Biochemist: The target is a PTS EIIA type-4 domain-containing protein from Bacteria candidate phyla.

The target sequence is: MIYGIFTGHSNFALNAVESVEKIIGVQDNYSIVSNKELSSEDIFKTFQDILTENVKELHVFIFIDFYGSSISLPSMRIKQMYDSKVTLVFGYNMPMLLDFFIHRDKKNPLELQSKLIEVGRMGIR

The starting minibinder is: SLAFLEPFSQGEQQAIWRAGLDGIRELEDAKTKEEVKAVAEKLNEAEARALLEQVKRYTLKGKKEVMKIVKEVVRKKKREEGRN

Predicted complex (target, then binder):
């Protein structure tokens, strides 16, 4: 199963996922992580809890609002620890999120990652 | 689990879910247990269940206490609706 963690500053991730759900309906198997009032260690532990508390066959995509944000460091740490179970995506947009939810049950993690990057770039003109 | 939404039409599911998300935004500004409780209490049972599911998914300061309060409000609403 492919799980989504959408991260961002303020309400960026919450509003992005809400917009997706308005278009394609209510979705499951995701979490939203804001860095509001959270340390780097708090964010790391949140990711770790998601990865350890869910089913063993979980693969997690972590969407980070932009490369070099305060969320980047704990995300890279979790990738190092759980490498094969984690995919990082830096800089996301609406086309990428729509494609993620529509296709995550039909593709393996590598195929999905490649498709998301293509779709995201194609959505910028 | 989203099974509680199944009895509702798609339009109703969207409205219920949206009320829960609006509750998440209010919870970010809540400073006291009384304010947290008030956010949940103004919702109907389905909306409060949506809020609870979203609290589980969203990273909030004091999340365990917030979840405890919202769970109790949901239990209360279930009892009140079960009386009829």
């Amino acid at each position: 199963m492919i799980y989504g963690i959408f991260t961002g500053h303020s309400n960026f991730a919450l509003n992005a996922v809400e917009s997706v759900e308005k278009i394609i309906g209510v979705q499951d198997n995701y979490s939203i992580v804001s860095n509001k009032e959270l340390s780097s260690e708090d964010i790391f532990k949140t990711f770790q809890d998601i990865l350890t508390e869910n089913v063993k066959e979980l693969h997690v995509f972590i969407f980070i609002d932009f490369y070099g944000s305060s969320i980047s460091l704990p995300s890279m740490r979790i990738k190092q620890m759980y490498d094969s179970k984690v995919t990082l995506v830096f800089g996301y947009n609406m086309p990428m999120l729509l494609d993620f939810f529509i296709h995550r049950d039909k593709k393996n993690p590598l195929e999905l990652q490649s498709k998301l990057i293509e779709v995201g770039r194609m959505g910028i003109r | 689990s989203l099974a509680f939404l199944e009895p509702f039409s798609q339009g109703e599911q969207q409205a219920i879910w949206r009320a829960g998300l609006d509750g998440i935004r209010e919870l970010e500004d809540a400073k006291t247990k009384e304010e947290v409780k008030a956010v949940a209490e103004k919702l109907n049972e389905a909306e409060a269940r949506a809020l609870l599911e979203q609290v589980k998914r969203y990273t909030l300061k004091g999340k365990k206490e917030v979840m405890k309060i919202v769970k109790e409000v949901v239990r209360k609403k279930k009892r009140e609706e079960g009386r009829n």

Every structure and binding outcome discussed here is computed rather than measured.

How does the first candidate, K61P, fare?

Structural biologist: Predicted binding is unchanged. The binder's Lys61 lies in a loop and only grazes target Glu37, and proline makes no lasting contact. The lysine apparently has little to lose, and the starting design remains the incumbent, the best so far.

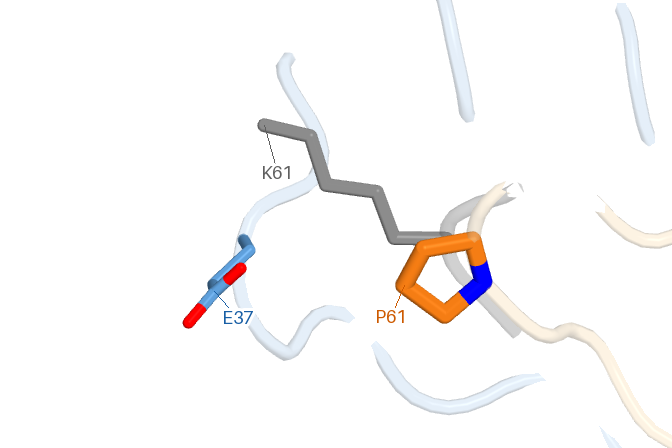
K61P beside target Glu37, with the old side chain gray, the new one orange and the target blue. These views use one predicted model apiece and draw its polar contacts as dashes; the text goes by what most predictions agree on, which may be fewer bonds.

Biochemist: What about T59K, in the same loop?

Structural biologist: It ranks about level, so Thr59 stays. Lysine gives up a hydrogen bond to the backbone of target Ile32 and contact with Leu38, reaching the target's Val33, Thr46 and Ile50 instead. Both residues make a separate backbone-to-backbone hydrogen bond with Ile32, which may matter more than the side chain.

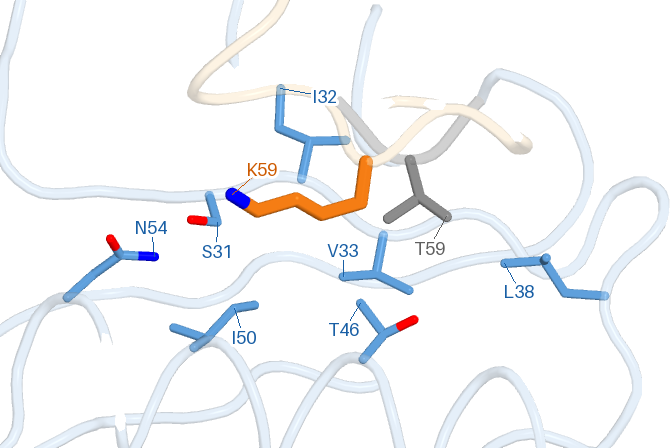
T59K with target Ile32, Val33, Leu38, Thr46 and Ile50.

Biochemist: And L2I, near the binder's N-terminus?

Structural biologist: There is no real change in predicted binding. Leucine rests against target Val26 and Asp28, while the similarly hydrophobic isoleucine keeps only Val26. The incumbent retains Leu2.

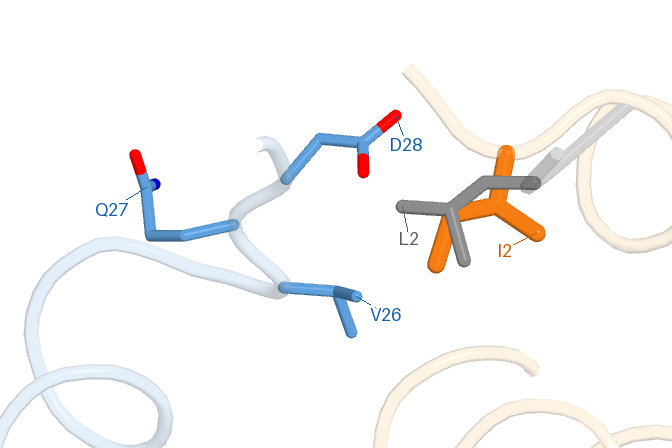
L2I with target Val26, Gln27 and Asp28.

Biochemist: What does R25M do in helix 1?

Structural biologist: It leaves the ranking about where it is. The binder's Arg25 touches target Leu14, hydrogen-bonds to Asn15 and forms a salt bridge with Glu18, whereas methionine merely brushes Asn11 and Leu14. The contacts don't explain why that loss costs so little. Arg25 stays.

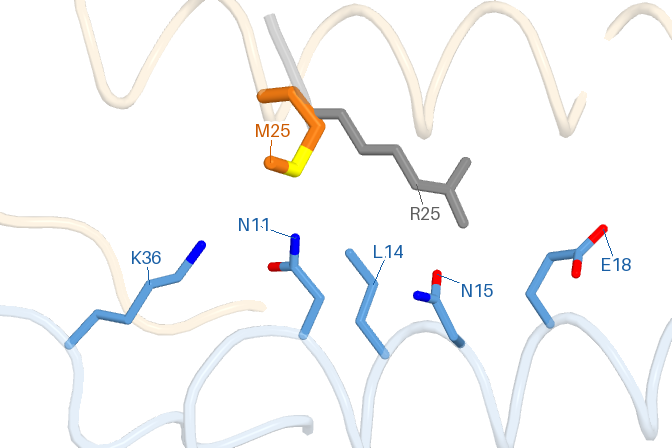
R25M with target Asn11, Leu14, Asn15 and Glu18.

Biochemist: Further along that helix, how does E28Q do?

Structural biologist: Predicted binding is improved, making this the new incumbent. Glutamate's salt bridge with target Lys36 gives way to a hydrogen bond from glutamine to target Asn11. A neutral amide can donate as well as accept hydrogen bonds, which may suit this spot better than a charge does.

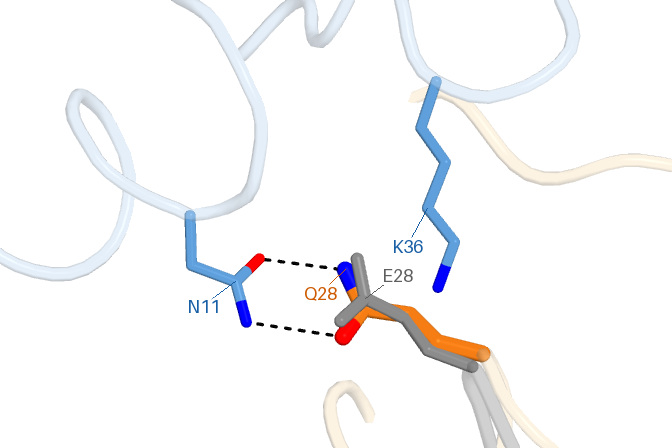
E28Q with target Asn11 and Lys36.

Biochemist: What happens with R57E, in helix 3?

Structural biologist: It is predicted to weaken binding severely and is dropped. The binder's Arg57 forms a salt bridge with target Asp28, lies against Tyr30, and hydrogen-bonds to Tyr30 and the backbone of Gln27. Its own backbone pairs with target Ile32. With glutamate, the binder cannot be placed reliably, plausibly because a shorter, negative side chain would miss those side-chain contacts and repel Asp28.

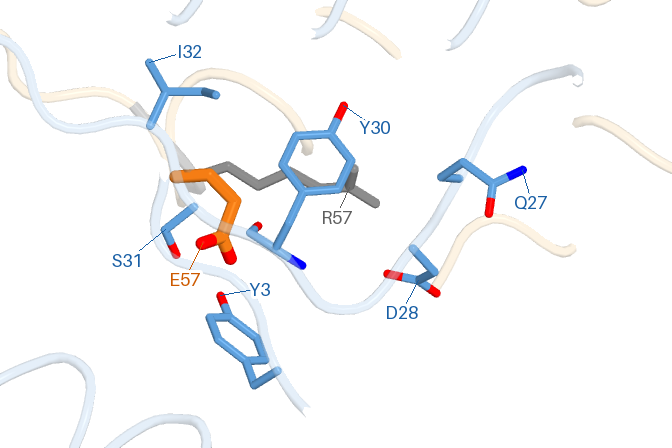
R57E laid onto the earlier design's pose, with target Gln27, Asp28, Tyr30 and Ile32.

Biochemist: And L21T, back in helix 1?

Structural biologist: This candidate ranks higher and becomes the incumbent. Threonine touches target Leu14 and Glu18, just as leucine does. Nearby, binder Arg25 regains contact with Leu14, though binder Asp22 comes close to the similarly charged Glu18. The smaller residue may let the helix settle differently, but the contacts offer no clear cause.

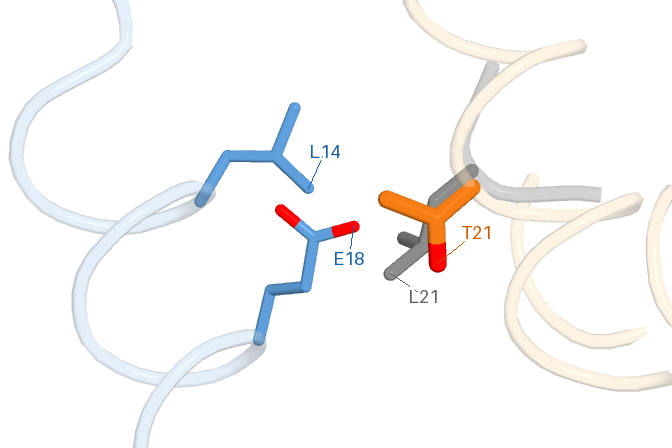
L21T with target Leu14 and Glu18.

Biochemist: How does the loop respond to T59W?

Structural biologist: Predicted binding holds steady, so the mutation is not kept. Threonine here touches target Thr46, and tryptophan spreads over Val33, Asp49 and Ile50 as well, preserving the backbone bond to target Ile32. Covering more of this surface brings no evident benefit.

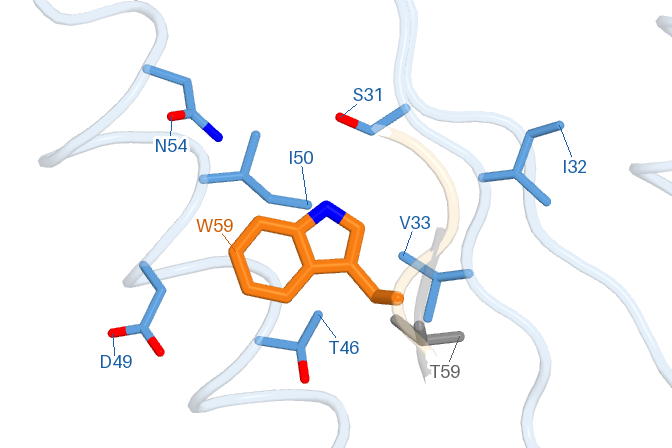
T59W with target Ile32, Val33, Thr46, Asp49 and Ile50.

Biochemist: What comes of L2R+W17F+R25Y?

Structural biologist: Predicted binding is greatly reduced, and the incumbent stands. In the incumbent, Leu2 touches target Val26 and Asp28, Trp17 in helix 1 touches target Val26 and hydrogen-bonds to Glu21, and Arg25 engages target Leu14, Asn15 and Glu18. The candidate has no dependable docked arrangement. Phenylalanine lacks tryptophan's hydrogen-bond donor, tyrosine cannot form the salt bridge, and arginine puts a charge where leucine was, but the blame cannot be divided among them.

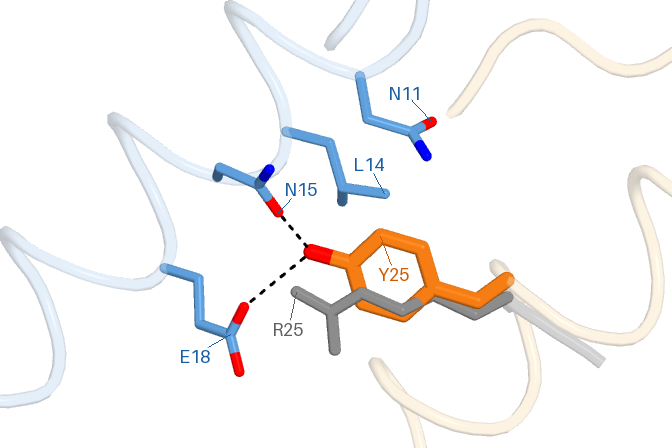
R25Y with target Asn11, Leu14, Asn15 and Glu18.

Biochemist: And the combination L5V+R25L+Y58F?

Structural biologist: It ranks far lower and is set aside. Shortening the binder's loop residue Leu5 loses its contact with target Val26. Leucine at 25 keeps target Leu14 but lacks the polar links to Asn15 and Glu18, although binder Arg18 gains a salt bridge to Glu18. At loop position 58, phenylalanine touches target Leu14 and Ile32 but has no hydroxyl for tyrosine's hydrogen bond to Asn11. The losses may add up, since R25M alone sheds the same arginine links with little effect.

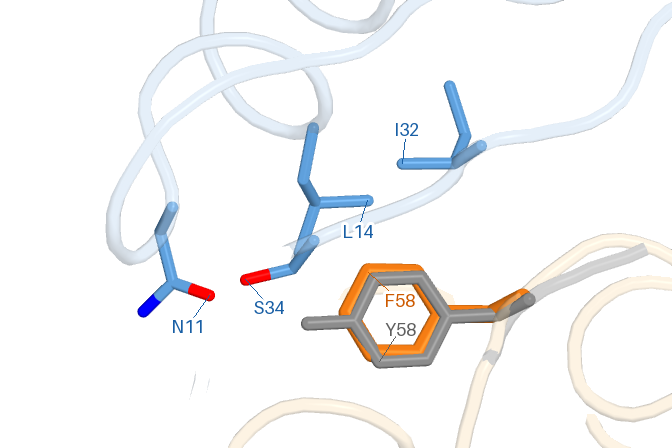
Y58F with target Asn11, Leu14, Ile32 and Ser34.

Biochemist: How about Q14F+Y58V+K71E?

Structural biologist: Together they are predicted to boost binding, and all three enter the incumbent. In helix 1, binder Gln14 hydrogen-bonds to the backbone of target Glu21; phenylalanine instead lies across the target's Glu18, Glu21 and Lys22, whose side chains have nonpolar stems a ring can cover. Valine at 58 keeps contact with target Ile32 but loses the bond to Asn11. Position 71, in helix 4, has no persistent contact either way. A few contacts from binder Leu2, Thr21 and Arg25 lapse. The ring is a plausible source of the gain, but its effect is not isolated.

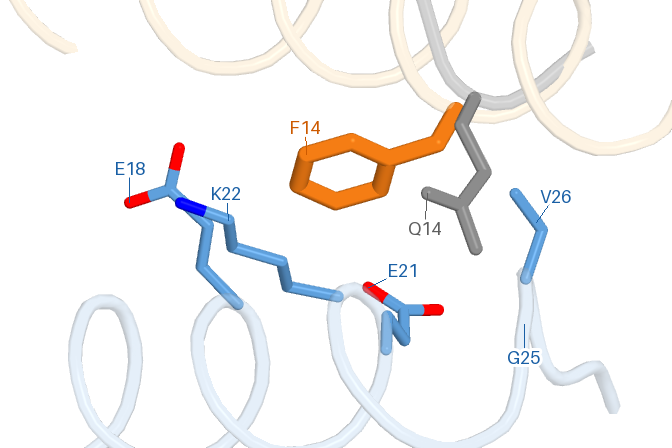
Q14F with target Glu18, Glu21 and Lys22.

Biochemist: What is the result for F14Q+L52F+E72K?

Structural biologist: The set is predicted to diminish binding sharply and is not carried forward. No convincing complex emerges. The binder loses the ring that covers target Glu18, Glu21 and Lys22, which fits a useful role for Phe14. Yet earlier designs dock with glutamine there. Binder Leu52 in helix 3 and Glu72 in helix 4 don't consistently touch the target, but mutating them could disturb the fold or charge balance.

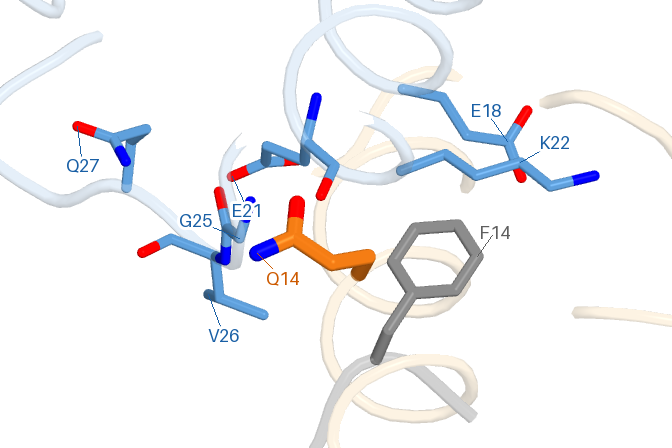
F14Q laid onto the earlier design's pose, with target Glu18, Glu21 and Lys22.

Biochemist: What does R57L give?

Structural biologist: A much lower rank, so Arg57 stays. The binder again has no trustworthy placement. Leucine cannot supply arginine's salt bridge to target Asp28 or its hydrogen bonds to Gln27 and Tyr30. Because a neutral residue also fares badly, repulsion is probably not the whole explanation for R57E.

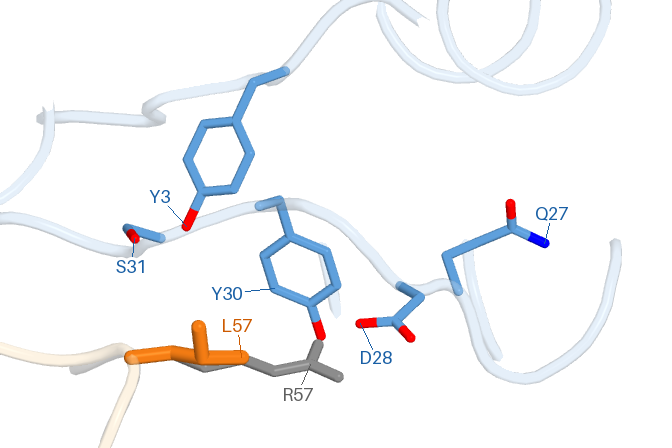
R57L laid onto the earlier design's pose, with target Gln27, Asp28 and Tyr30.

Biochemist: And T21I?

Structural biologist: Predicted binding is reduced by a wide margin, and Thr21 is retained. Threonine sits against target Leu14, whereas isoleucine meets Glu18 and the binder docks differently. Its Phe14 leaves target Glu18 and Glu21, while its Phe8 and Trp17 meet target Lys22. Extra bulk on a side chain that branches next to the backbone may be hard to accommodate here.

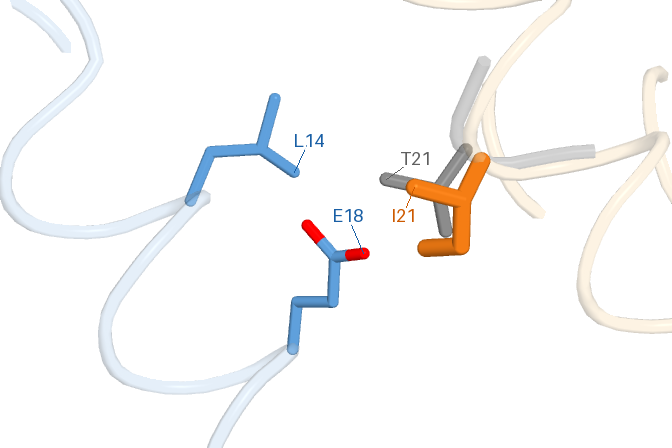
T21I with target Leu14 and Glu18.

Biochemist: How does V58N compare?

Structural biologist: It roughly ties with the incumbent, which keeps Val58. Asparagine touches target Ile32 just as valine does, with a few contacts rearranged elsewhere. This loop position seems not to require a hydrophobic side chain.

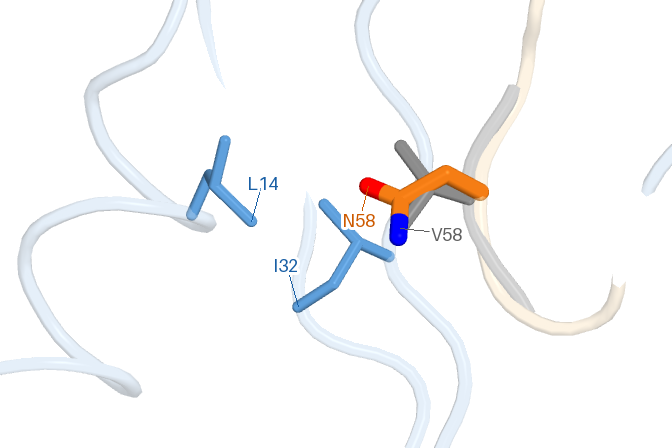
V58N with target Leu14 and Ile32.

Biochemist: And its neighbor, with T59N?

Structural biologist: Predicted binding is unchanged, and Thr59 remains. Asparagine reproduces what threonine does in this incumbent: backbone pairing with target Ile32, contact with Val33 and a hydrogen bond to the backbone of Ser34. One small polar residue appears to stand in for the other.

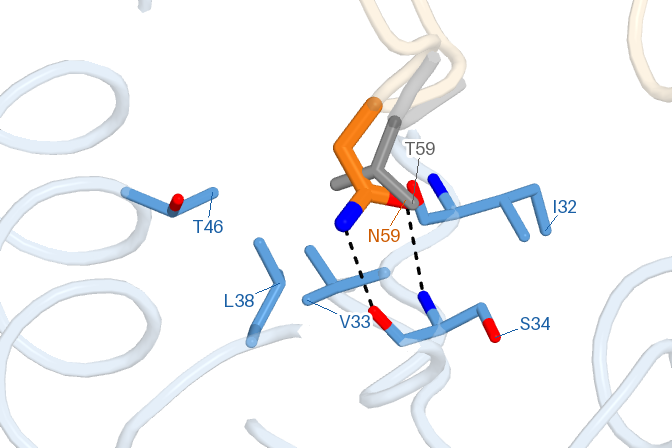
T59N with target Ile32, Val33 and Ser34.

Biochemist: What about reversing a charge with K61E?

Structural biologist: The rank hardly moves, so Lys61 stays. Its glancing contact with target Glu37 disappears, and glutamate finds no regular partner. As with proline, the position looks peripheral.

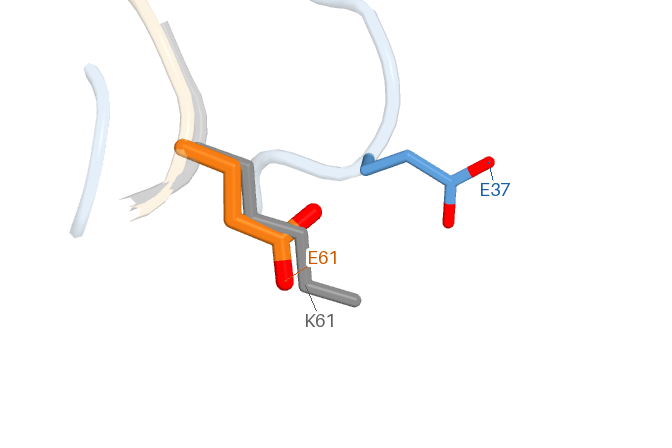
K61E with target Glu37.

Biochemist: How does T21H fare?

Structural biologist: It is predicted to weaken binding greatly and is dropped. Histidine trades threonine's contact with target Leu14 for contact with Glu18 and a hydrogen bond to Glu21, and the binder moves. Its Leu2, Leu5 and Phe14 lose target Asp28, Val26 and Glu18, respectively. The rigid ring may fit only by displacing its neighbors.

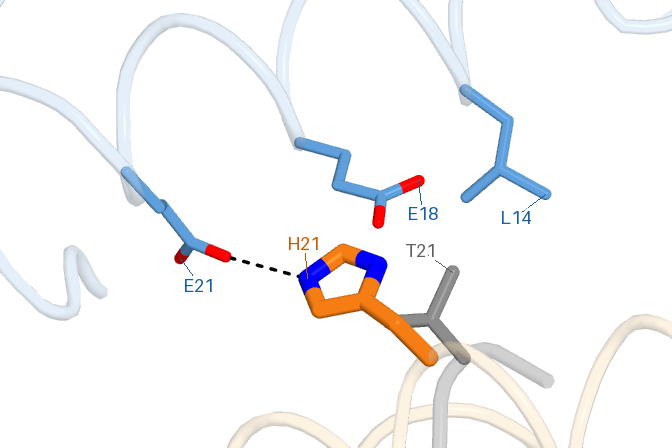
T21H with target Leu14, Glu18 and Glu21.

Biochemist: And T21K?

Structural biologist: It ranks alongside the incumbent, which keeps Thr21. Lysine holds on to target Leu14 and adds contact with Glu18, a salt bridge to Glu21 and a hydrogen bond to Tyr30. Meanwhile, binder Arg57 loses its links to target Gln27 and Tyr30, so gains and losses may cancel. Size alone cannot be the rule at 21; flexibility may let lysine fit where isoleucine and histidine struggle.

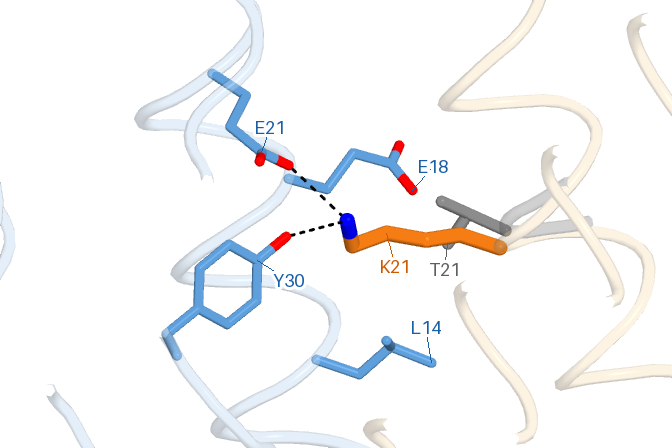
T21K with target Leu14, Glu18, Glu21 and Tyr30.

Biochemist: Which design comes out best overall?

Structural biologist: The incumbent, carrying Q14F+L21T+E28Q+Y58V+K71E. It ranks far higher than the start, and its interface is predicted with confidence.

Its sequence is: SLAFLEPFSQGEQFAIWRAGTDGIRELQDAKTKEEVKAVAEKLNEAEARALLEQVKRVTLKGKKEVMKIVEEVVRKKKREEGRN

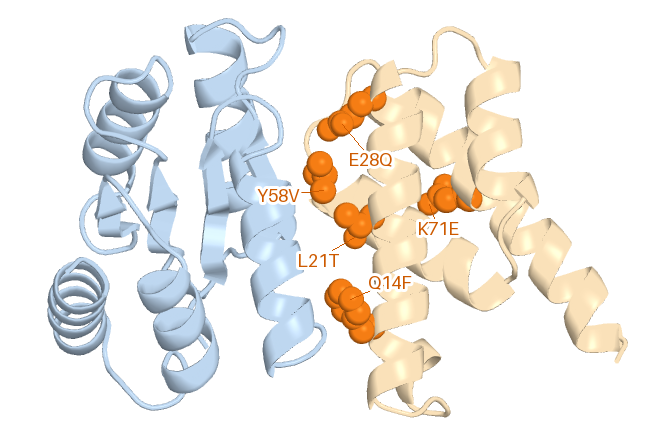
The whole final complex, with the target pale blue, the binder pale orange and side chains that differ from the start as orange spheres.

Biochemist: So what does this target want from a binder?

Structural biologist: The predictions most clearly favor arginine at binder position 57, engaging target Gln27, Asp28 and Tyr30, with the backbones of 57 and 59 bonded to the target's strand at Ile32. Along helix 1, they favor threonine at 21 against target Leu14, with lysine a comparable option, and a neutral amide at 28 for target Asn11.

On the less direct evidence of combined mutations, they favor phenylalanine at 14 across target Glu18, Glu21 and Lys22, tryptophan at 17 bonding to target Glu21, and leucines at 2 and 5 by target Asp28 and Val26. Binder Arg25 pairs with target Asn15 and Glu18, though methionine ranks similarly. Position 58 accepts valine or asparagine, and 59 and 61 tolerate every side chain tried.

The predictions argue against an acidic or aliphatic residue at 57, isoleucine or histidine at 21, and removing several polar and hydrophobic contacts at once. They also give little reason to add contacts that unseat those already in place.